# Mutating a nanobody against a *Paenibacillus* receiver domain protein

The target was the Cyclic-phosphate processing Receiver domain-containing protein from *Paenibacillus*.

Target sequence: MINVYLDDLRPCPKGFKLARSVEQCIDLMKAGPVNILSLDHDLGLGKATGYDLVKYMVEKGLYAKKEIIIHSANPIGRHLMWTLLHKHKPSHVKLSVRPQPLAFKI

Starting nanobody, numbered sequentially along the chain: QWQLVESGGGLVQAGGSLRLSCTASGFTGIIDIAGWYRQTAGNEREWVAFIDSGGITFYADSVKGRFTISRDNAKNTVYLQMNSLKPEDTAVYYCATYSRSRGRDTSWGQGTPVTVSS

Folding the sequences together gives this model.
């Protein structure tokens, strides 16, 4: 199993595979089982967001095996992702909110 | 330049109703997520309700059944209909939006005070 870190800006933590877009994250999740999935919301100007990914995950029944972390600093996006996952995730999958601020936020 | 312009706040008796409006004046894009937070003195902002571009709505438990969020995409306006108001609903209400076409940040309105009296 692998761990996946979805972020277009932050450095990838040790032990994680980096996805820079929703599309790359979906490709990694389809390629094999993911143990821990850590998600940002904002993935670049005009790009699909972490909320779009979570809607897709709920629609397809596609989840991390152990834990989903929402690490976005965006309060609206973080909250919507949490709300959908909390309602729909399997009971054995842990859901955590661990915001990681960006130093250059305007 | 664009801005969020809030209106509709004020003083109302308990059990009464208010309708808040938030217009994205001068905005040229799609608002992906819009909603309302509220804040009392000395406390953090509390989310109230959100609506996405497809019309899916989210409500805090404390307002569910009493408040209704809606949007008019042609006017770039989000509404919060607040019914059966309680003194506990007294707060400054902030409109908040996210658009992927505008970058990474939540855009906030200036806040509109709502006071619910006994």
């Amino acid at each position: 199993m692998i761990n996946v870190y979805l972020d277009d800006l932050r450095p990838c933590p040790k032990g994680f595979k980096l996805a820079r877009s929703v599309e790359q994250c979906i490709d990694l999740m389809k390629a094999g089982p993911v143990n821990i999935l850590s998600l940002d919301h904002d993935l670049g100007l005009g790009k699909a967001t972490g909320y779009d990914l979570v809607k897709y995950m709920v629609e397809k029944g596609l989840y991390a095996k152990k834990e989903i972390i929402i690490h976005s600093a965006n309060p609206i996006g973080r909250h919507l992702m949490w709300t959908l996952l909390h309602k729909h995730k399997p009971s054995h999958v842990k859901l955590s909110v661990r915001p990681q601020p960006l130093a250059f936020k305007i | 330049q664009w801005q969020l312009v809030e209106s509709g706040g004020g003083l109302v008796q308990a059990g009464g109703s208010l309708r808040l409006s938030c217009t994205a004046s001068g905005f040229t894009g799609i608002i992906d997520i819009a909603g309302w937070y509220r804040q009392t003195a000395g406390n953090e902002r509390e989310w109230v309700a959100f609506i996405d571009s497809g019309g899916i709505t989210f409500y805090a438990d404390s307002v569910k059944g009493r408040f209704t969020i809606s949007r008019d995409n042609a006017k770039n306006t989000v509404y919060l209909q607040m019914n059966s108001l309680k003194p506990e609903d007294t707060a400054v209400y902030y409109c908040a939006t996210y658009s992927r076409s505008r970058g990474r940040d939540t855009s906030w309105g200036q806040g509109t005070p709502v006071t619910v009296s006994s």

Every structure and outcome here came from a computational prediction, and none was measured in an assay.

## 1. F58->T

In this model, F58->T appeared to leave the nanobody worse at binding than the starting design, the first baseline. F58, in CDR2, had rested against the target's Y51, L80, T83 and L84, and the mutant could not be placed reliably. A small, polar threonine probably could not cover that largely hydrophobic patch. F58 stayed.

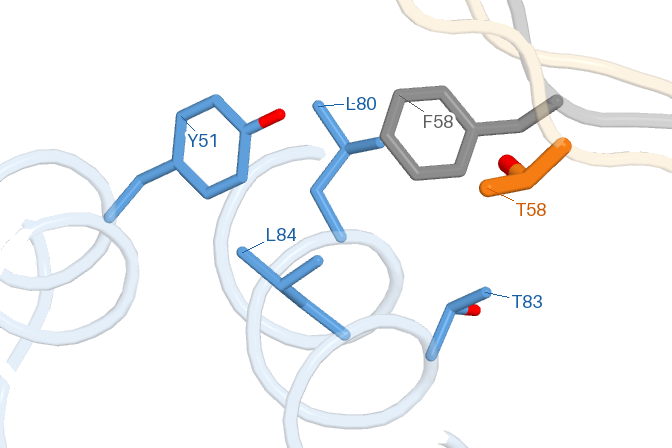
F58->T beside target Y51, L80, T83 and L84, with the old side chain gray, the new one orange and target residues blue. In every panel, a dashed line is a polar contact in that particular model; the discussion ignores those that don't recur across predictions.

## 2. R100->Y and R104->K

Predicted binding, given R100->Y and R104->K, dropped sharply. These CDR3 arginines had formed salt bridges, R100 with the target's D52 and R104 with its D8. No trustworthy pose emerged, and the pair was discarded. Tyrosine lacks the charge, while lysine has less reach and fewer hydrogen-bond donors, so either could have been responsible.

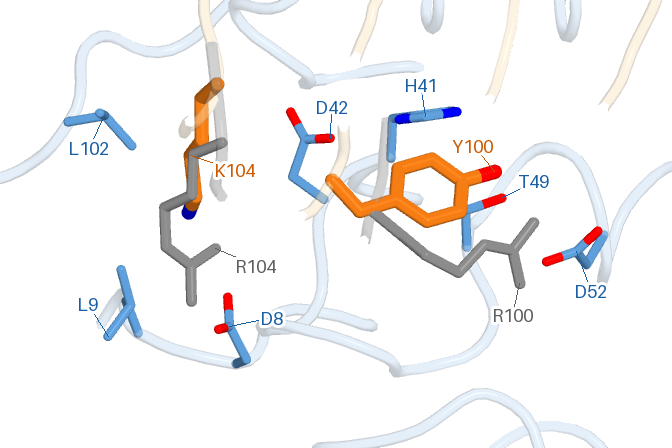
R100->Y and R104->K near target D8, L9, D42 and D52.

## 3. A96->F and D105->W

According to the structural model, A96->F with D105->W decreased binding. In CDR3, F96 kept alanine's contact with target I76. W105, replacing a barely engaged aspartate, lay against target H41, N74, I76 and G77 and hydrogen-bonded to N74. However, the binder's I33 lost its hold on I76, suggesting that the added bulk disturbed existing packing. Neither mutation was kept.

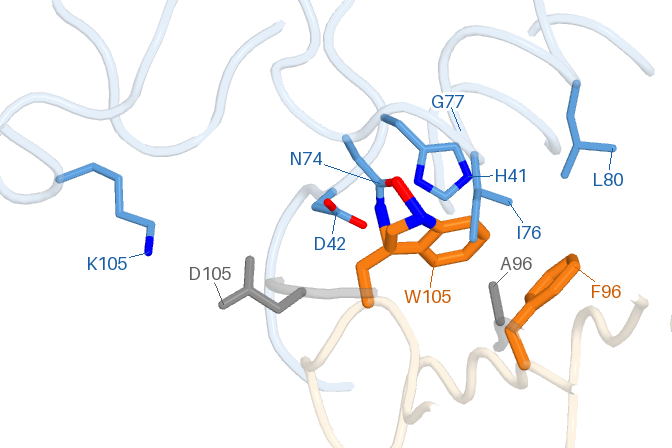
A96->F and D105->W near target H41, N74, I76 and G77.

## 4. F58->L

F58->L appeared to make the nanobody a poorer binder in the model. Leucine still touched target L80 and T83 but no longer reached Y51 or L84. Hydrophobicity alone therefore seemed insufficient, and the breadth of the aromatic ring probably mattered. The baseline was unchanged.

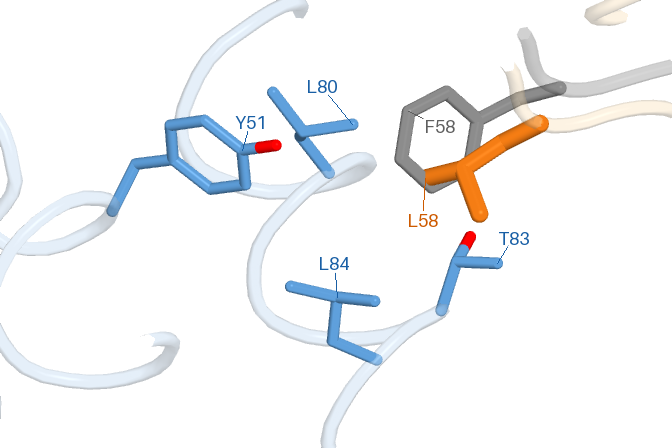
F58->L beside target Y51, L80, T83 and L84.

## 5. I56->L and T106->P

With I56->L and T106->P, computed binding rose, and this mutant became the baseline. In CDR2, L56 only grazed target Y51, where isoleucine had made no stable contact. In CDR3, P106 gave up threonine's hydrogen bond to target N74 but lay against P75 as well as I76, a nonpolar surface suited to its ring.

Elsewhere, the binder's R100 gained contact with target T49 and a hydrogen bond to the K47 backbone, while its Y98 lost T49. Binder R104 added a salt bridge to target D40. The contacts made proline the likelier contributor, but neither mutation was tested alone.

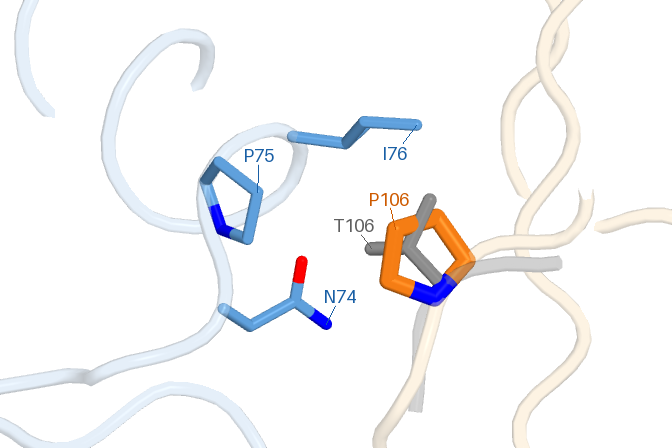
T106->P beside target N74, P75 and I76.

## 6. Y98->R and P106->V

The model indicated that Y98->R with P106->V greatly decreased binding, and it found no dependable pose. Y98, in CDR3, had leaned on target H41 and D42 and hydrogen-bonded to D42. An arginine near an aspartate might look attractive, but it may have been a poor substitute for the ring's packing. Losing proline's fit against target P75 and I76 could also have contributed. Both mutations were dropped.

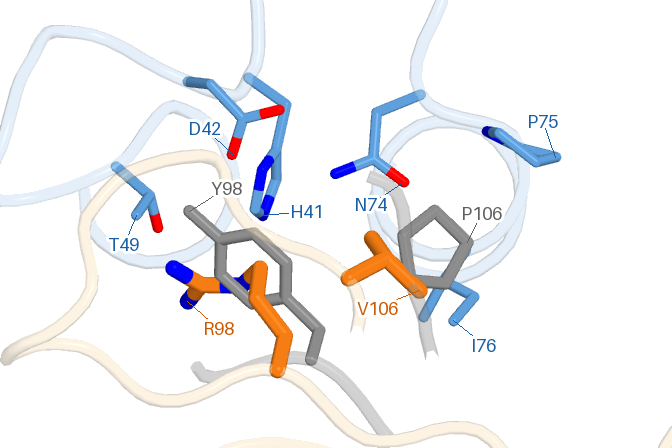
Y98->R and P106->V near target H41, D42, P75 and I76.

## 7. L56->R and R100->A

In this model, L56->R with R100->A appeared to leave the nanobody far worse at binding, with its placement uncertain. L56 had been peripheral, whereas R100 had hydrogen-bonded to the backbone of target G46 and K47 and paired with target D52. Losing that long, charged side chain was a plausible cause, though R56 could not be cleared. The baseline stood.

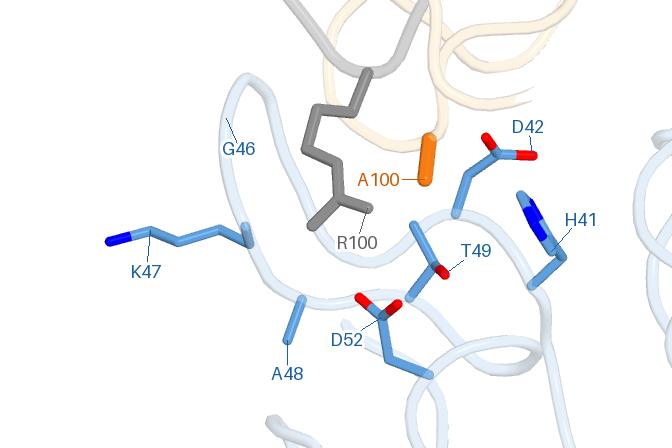
R100->A laid onto the earlier design's pose, near target G46, K47, T49 and D52.

## 8. L56->S and F58->Y

Modelled binding fell with L56->S and F58->Y, so neither was retained. S56 made no lasting contact. Y58 preserved the packing against target L80, T83 and L84 and added a hydrogen bond to Y51, while the binder's R104 lost its salt bridge to target D40. The local contacts did not clearly explain the decline, and an extra hydrogen bond was no guarantee of improvement.

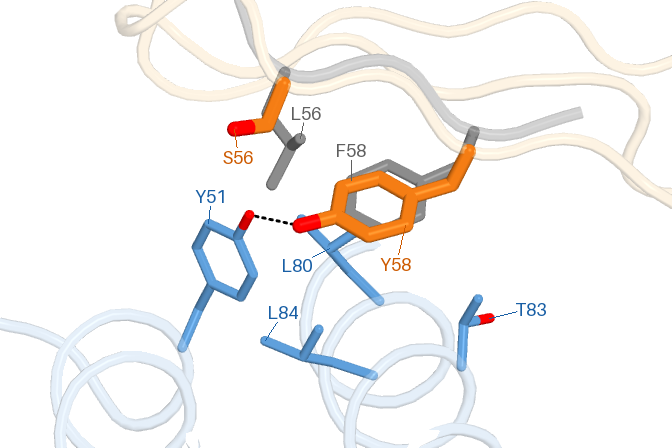
L56->S and F58->Y near target Y51, L80, T83 and L84.

## 9. A96->W and R104->K

According to the prediction, A96->W with R104->K decreased binding severely and left no credible pose. R104 had bridged to target D8 and D40 and hydrogen-bonded to the D42 backbone, a network that lysine might struggle to reproduce. Tryptophan might also have been too large where A96 had just brushed target I76. Like mutant 2, this rejected pair did not isolate the lysine's effect.

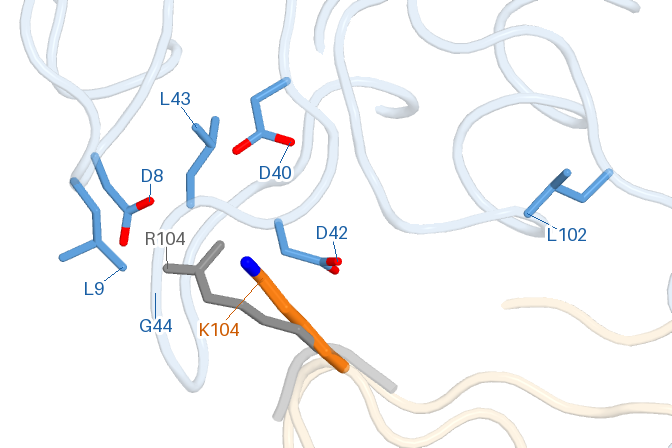
R104->K near target D8, L9, D40 and D42.

## 10. F50->W and R104->I

F50->W with R104->I appeared to weaken binding in the model. In CDR2, W50 kept phenylalanine's contacts with target I76, H79 and L80 and added a hydrogen bond to H79. I104 lay against target D42, N74 and L102 but could not form the salt bridges to D8 and D40. Losing the charge beside that acidic patch may have outweighed any gains, and the pair was set aside.

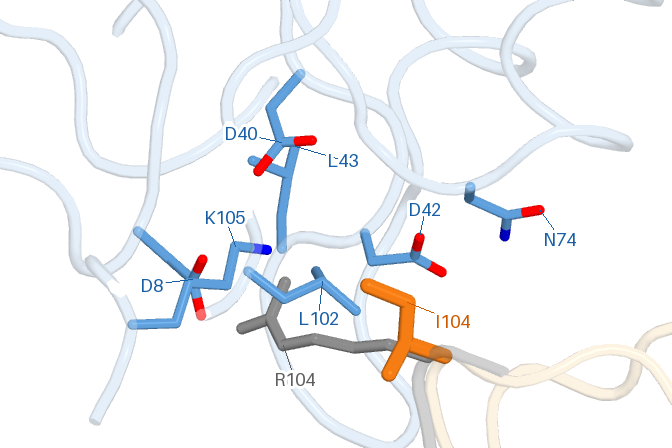
R104->I near target D8, D40, D42, N74 and L102.

## 11. I33->L

Predicted binding, given I33->L, stayed about level. This CDR1 residue retained target I76 and L80 and now reached Y51 too. Meanwhile, the binder's F50 lost contact with target H79, and its R104 lost the bridge to target D40. Gains and losses may have cancelled, and the baseline kept I33.

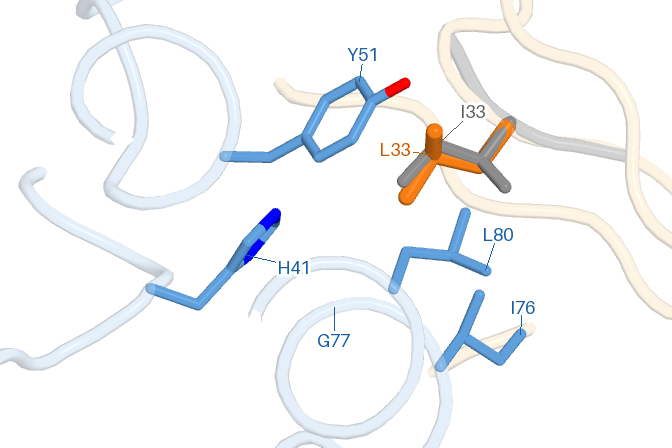
I33->L beside target Y51, I76 and L80.

## 12. R100->A and P106->Y

According to the structural model, R100->A with P106->Y greatly reduced binding. The complex could not be predicted with confidence, and both mutations were discarded. As in mutant 7, alanine removed the charge that had paired with target D52, which strengthened the suspicion that R100 mattered. A bulky tyrosine beside target P75 and I76 remained another possible cause.

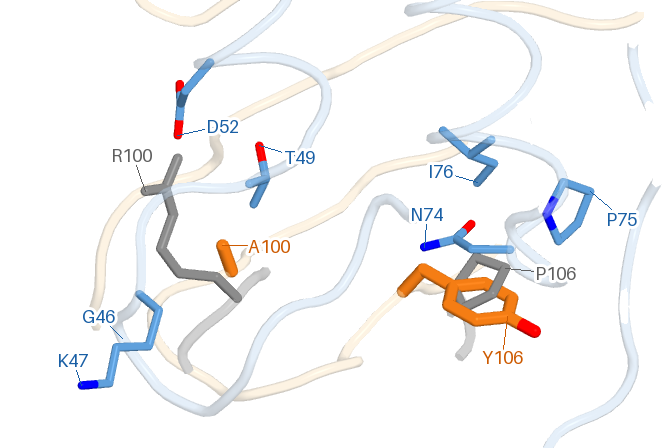
R100->A and P106->Y near target G46, D52, P75 and I76.

## 13. D105->G

In this model, D105->G appeared to leave the nanobody better at binding, and it joined the baseline. Aspartate had made no consistent contact, whereas glycine's backbone hydrogen-bonded to target D42. The binder's framework residue Y37 also reached target I76. In CDR3, Y98 regained target T49 but lost its hydrogen bond to D42, and R100 let go of target K47 and T49.

Glycine's flexibility and lack of a side chain may have let the loop settle closer. Removing a negative charge near target D42 could have helped too.

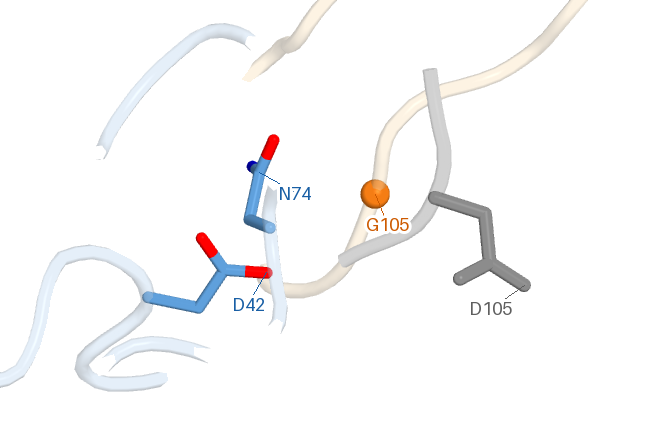
D105->G beside target D42 and N74.

## 14. G105->Q

Computed binding dropped with G105->Q. Glutamine found no steady partner, the backbone bond to target D42 disappeared, and the binder's Y37, Y98 and R100 reversed their changes from mutant 13. Because glutamine is also uncharged, glycine's advantage probably lay in its size or backbone freedom more than in charge removal. G105 stayed.

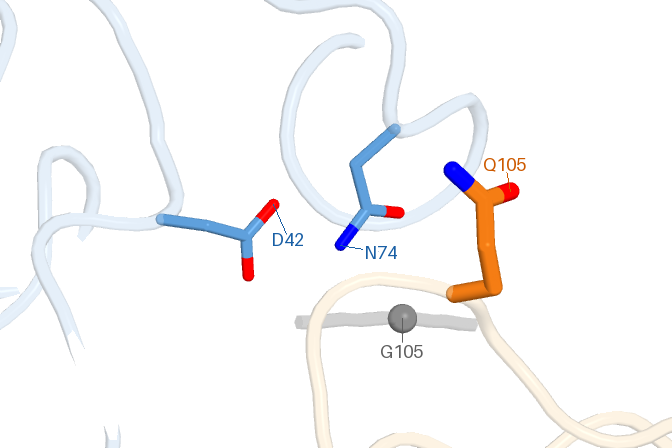
G105->Q beside target D42 and N74.

## 15. I33->L and P106->L

The model indicated that I33->L with P106->L increased binding, and both were carried forward. L33 added target H41 and Y51 to its contacts with I76 and L80, while L106 covered target N74, P75 and I76 as proline had. The binder's G103 gained a backbone-to-backbone hydrogen bond with target G44, and its R104 reached target L102, though its F58 lost L84.

I33->L alone had been neutral on an earlier baseline. The gain could therefore have come from L106, from the two leucines together, or from L33 fitting better once G105 was present.

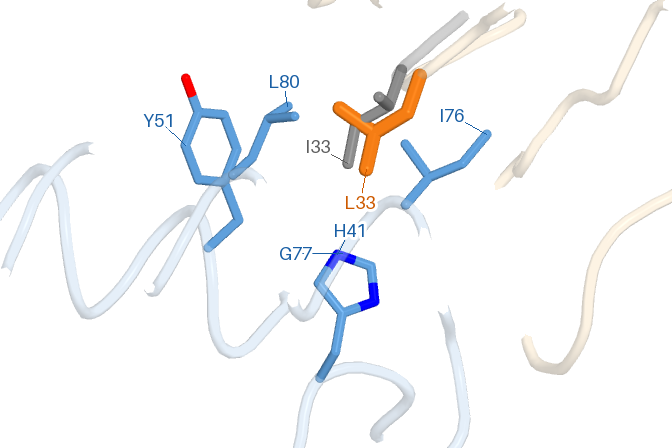
I33->L beside target H41, Y51, I76 and L80.

## 16. F50->V and R100->N

F50->V with R100->N appeared to leave the modelled nanobody much worse at binding. V50 held only target L80, giving up I76 and H79. N100 kept the backbone bond to target G46 and added one to the K47 backbone, but lost the salt bridge to target D52. New contacts elsewhere, including binder Y37 with target P75, apparently did not compensate for the missing ring and charge. Neither mutation was adopted.

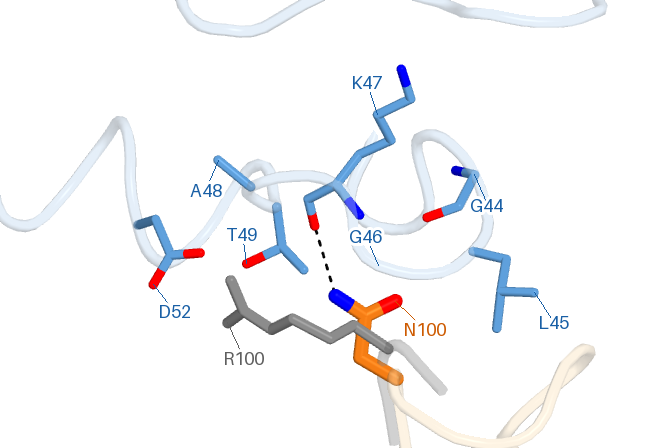
R100->N near target G46, K47, T49 and D52.

## 17. D52->W

Given D52->W in the binder's CDR2, predicted binding fell steeply, and no reliable pose remained. This aspartate had both touched and hydrogen-bonded to target Y51. Tryptophan probably removed a well-placed acceptor and added more bulk than the site could hold. The binder kept D52.

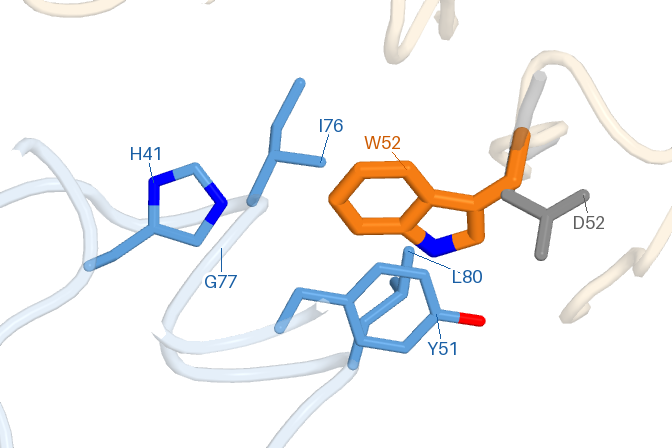
Binder D52->W laid onto the earlier design's pose, near target H41, Y51 and L80.

## 18. L33->T

According to the structural model, L33->T greatly decreased binding. Leucine had spanned target H41, Y51, I76 and L80, whereas threonine reached only L80. The shorter, more polar side chain probably left this pocket underfilled, and L33 was retained.

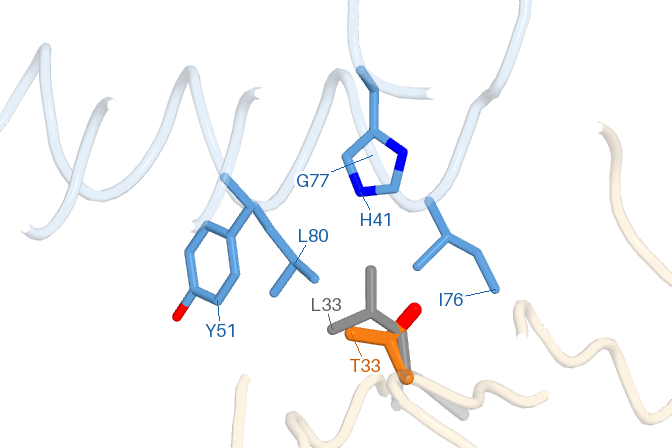
L33->T beside target H41, Y51, I76 and L80.

## What the predictions favored

The best design was mutant 15, with predicted binding far better than the start's and a confidently modelled interface. It carried I33->L, I56->L, D105->G and T106->L.

Final sequence: QWQLVESGGGLVQAGGSLRLSCTASGFTGIIDLAGWYRQTAGNEREWVAFIDSGGLTFYADSVKGRFTISRDNAKNTVYLQMNSLKPEDTAVYYCATYSRSRGRGLSWGQGTPVTVSS

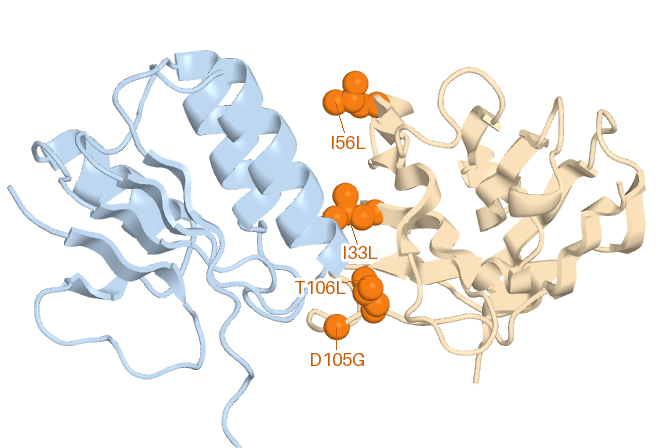
The whole final complex, with the target pale blue, the binder pale orange and side chains that differ from the start as orange spheres.

Against the target's helical surface around I76, H79, L80 and T83, the predictions favored well-fitted hydrophobic side chains. On the binder, that meant leucine or isoleucine at 33, phenylalanine at 50 and 58, and leucine or proline at 106, supported by framework Y37 and W47. Binder D52 supplied a small hydrogen-bonding partner for target Y51, while position 56 made little contact.

Along the target's loops and acidic residues, they favored a CDR3 with tyrosine at 98 against H41 and D42, arginine at 100 for target D52, and arginine at 104 for target D8. Glycine at 105 allowed a backbone bond to target D42. The evidence for binder positions 50, 96, 98, 100, 104 and 106 came only from paired mutations and was less certain.

The predictions argued against shrinking the side chains at 33, 50 or 58, replacing Y98 or either interface arginine, and putting large residues at 52, 96 or 105. New contacts seldom helped when they came at the cost of that hydrophobic packing or the salt bridges to target D8 and D52.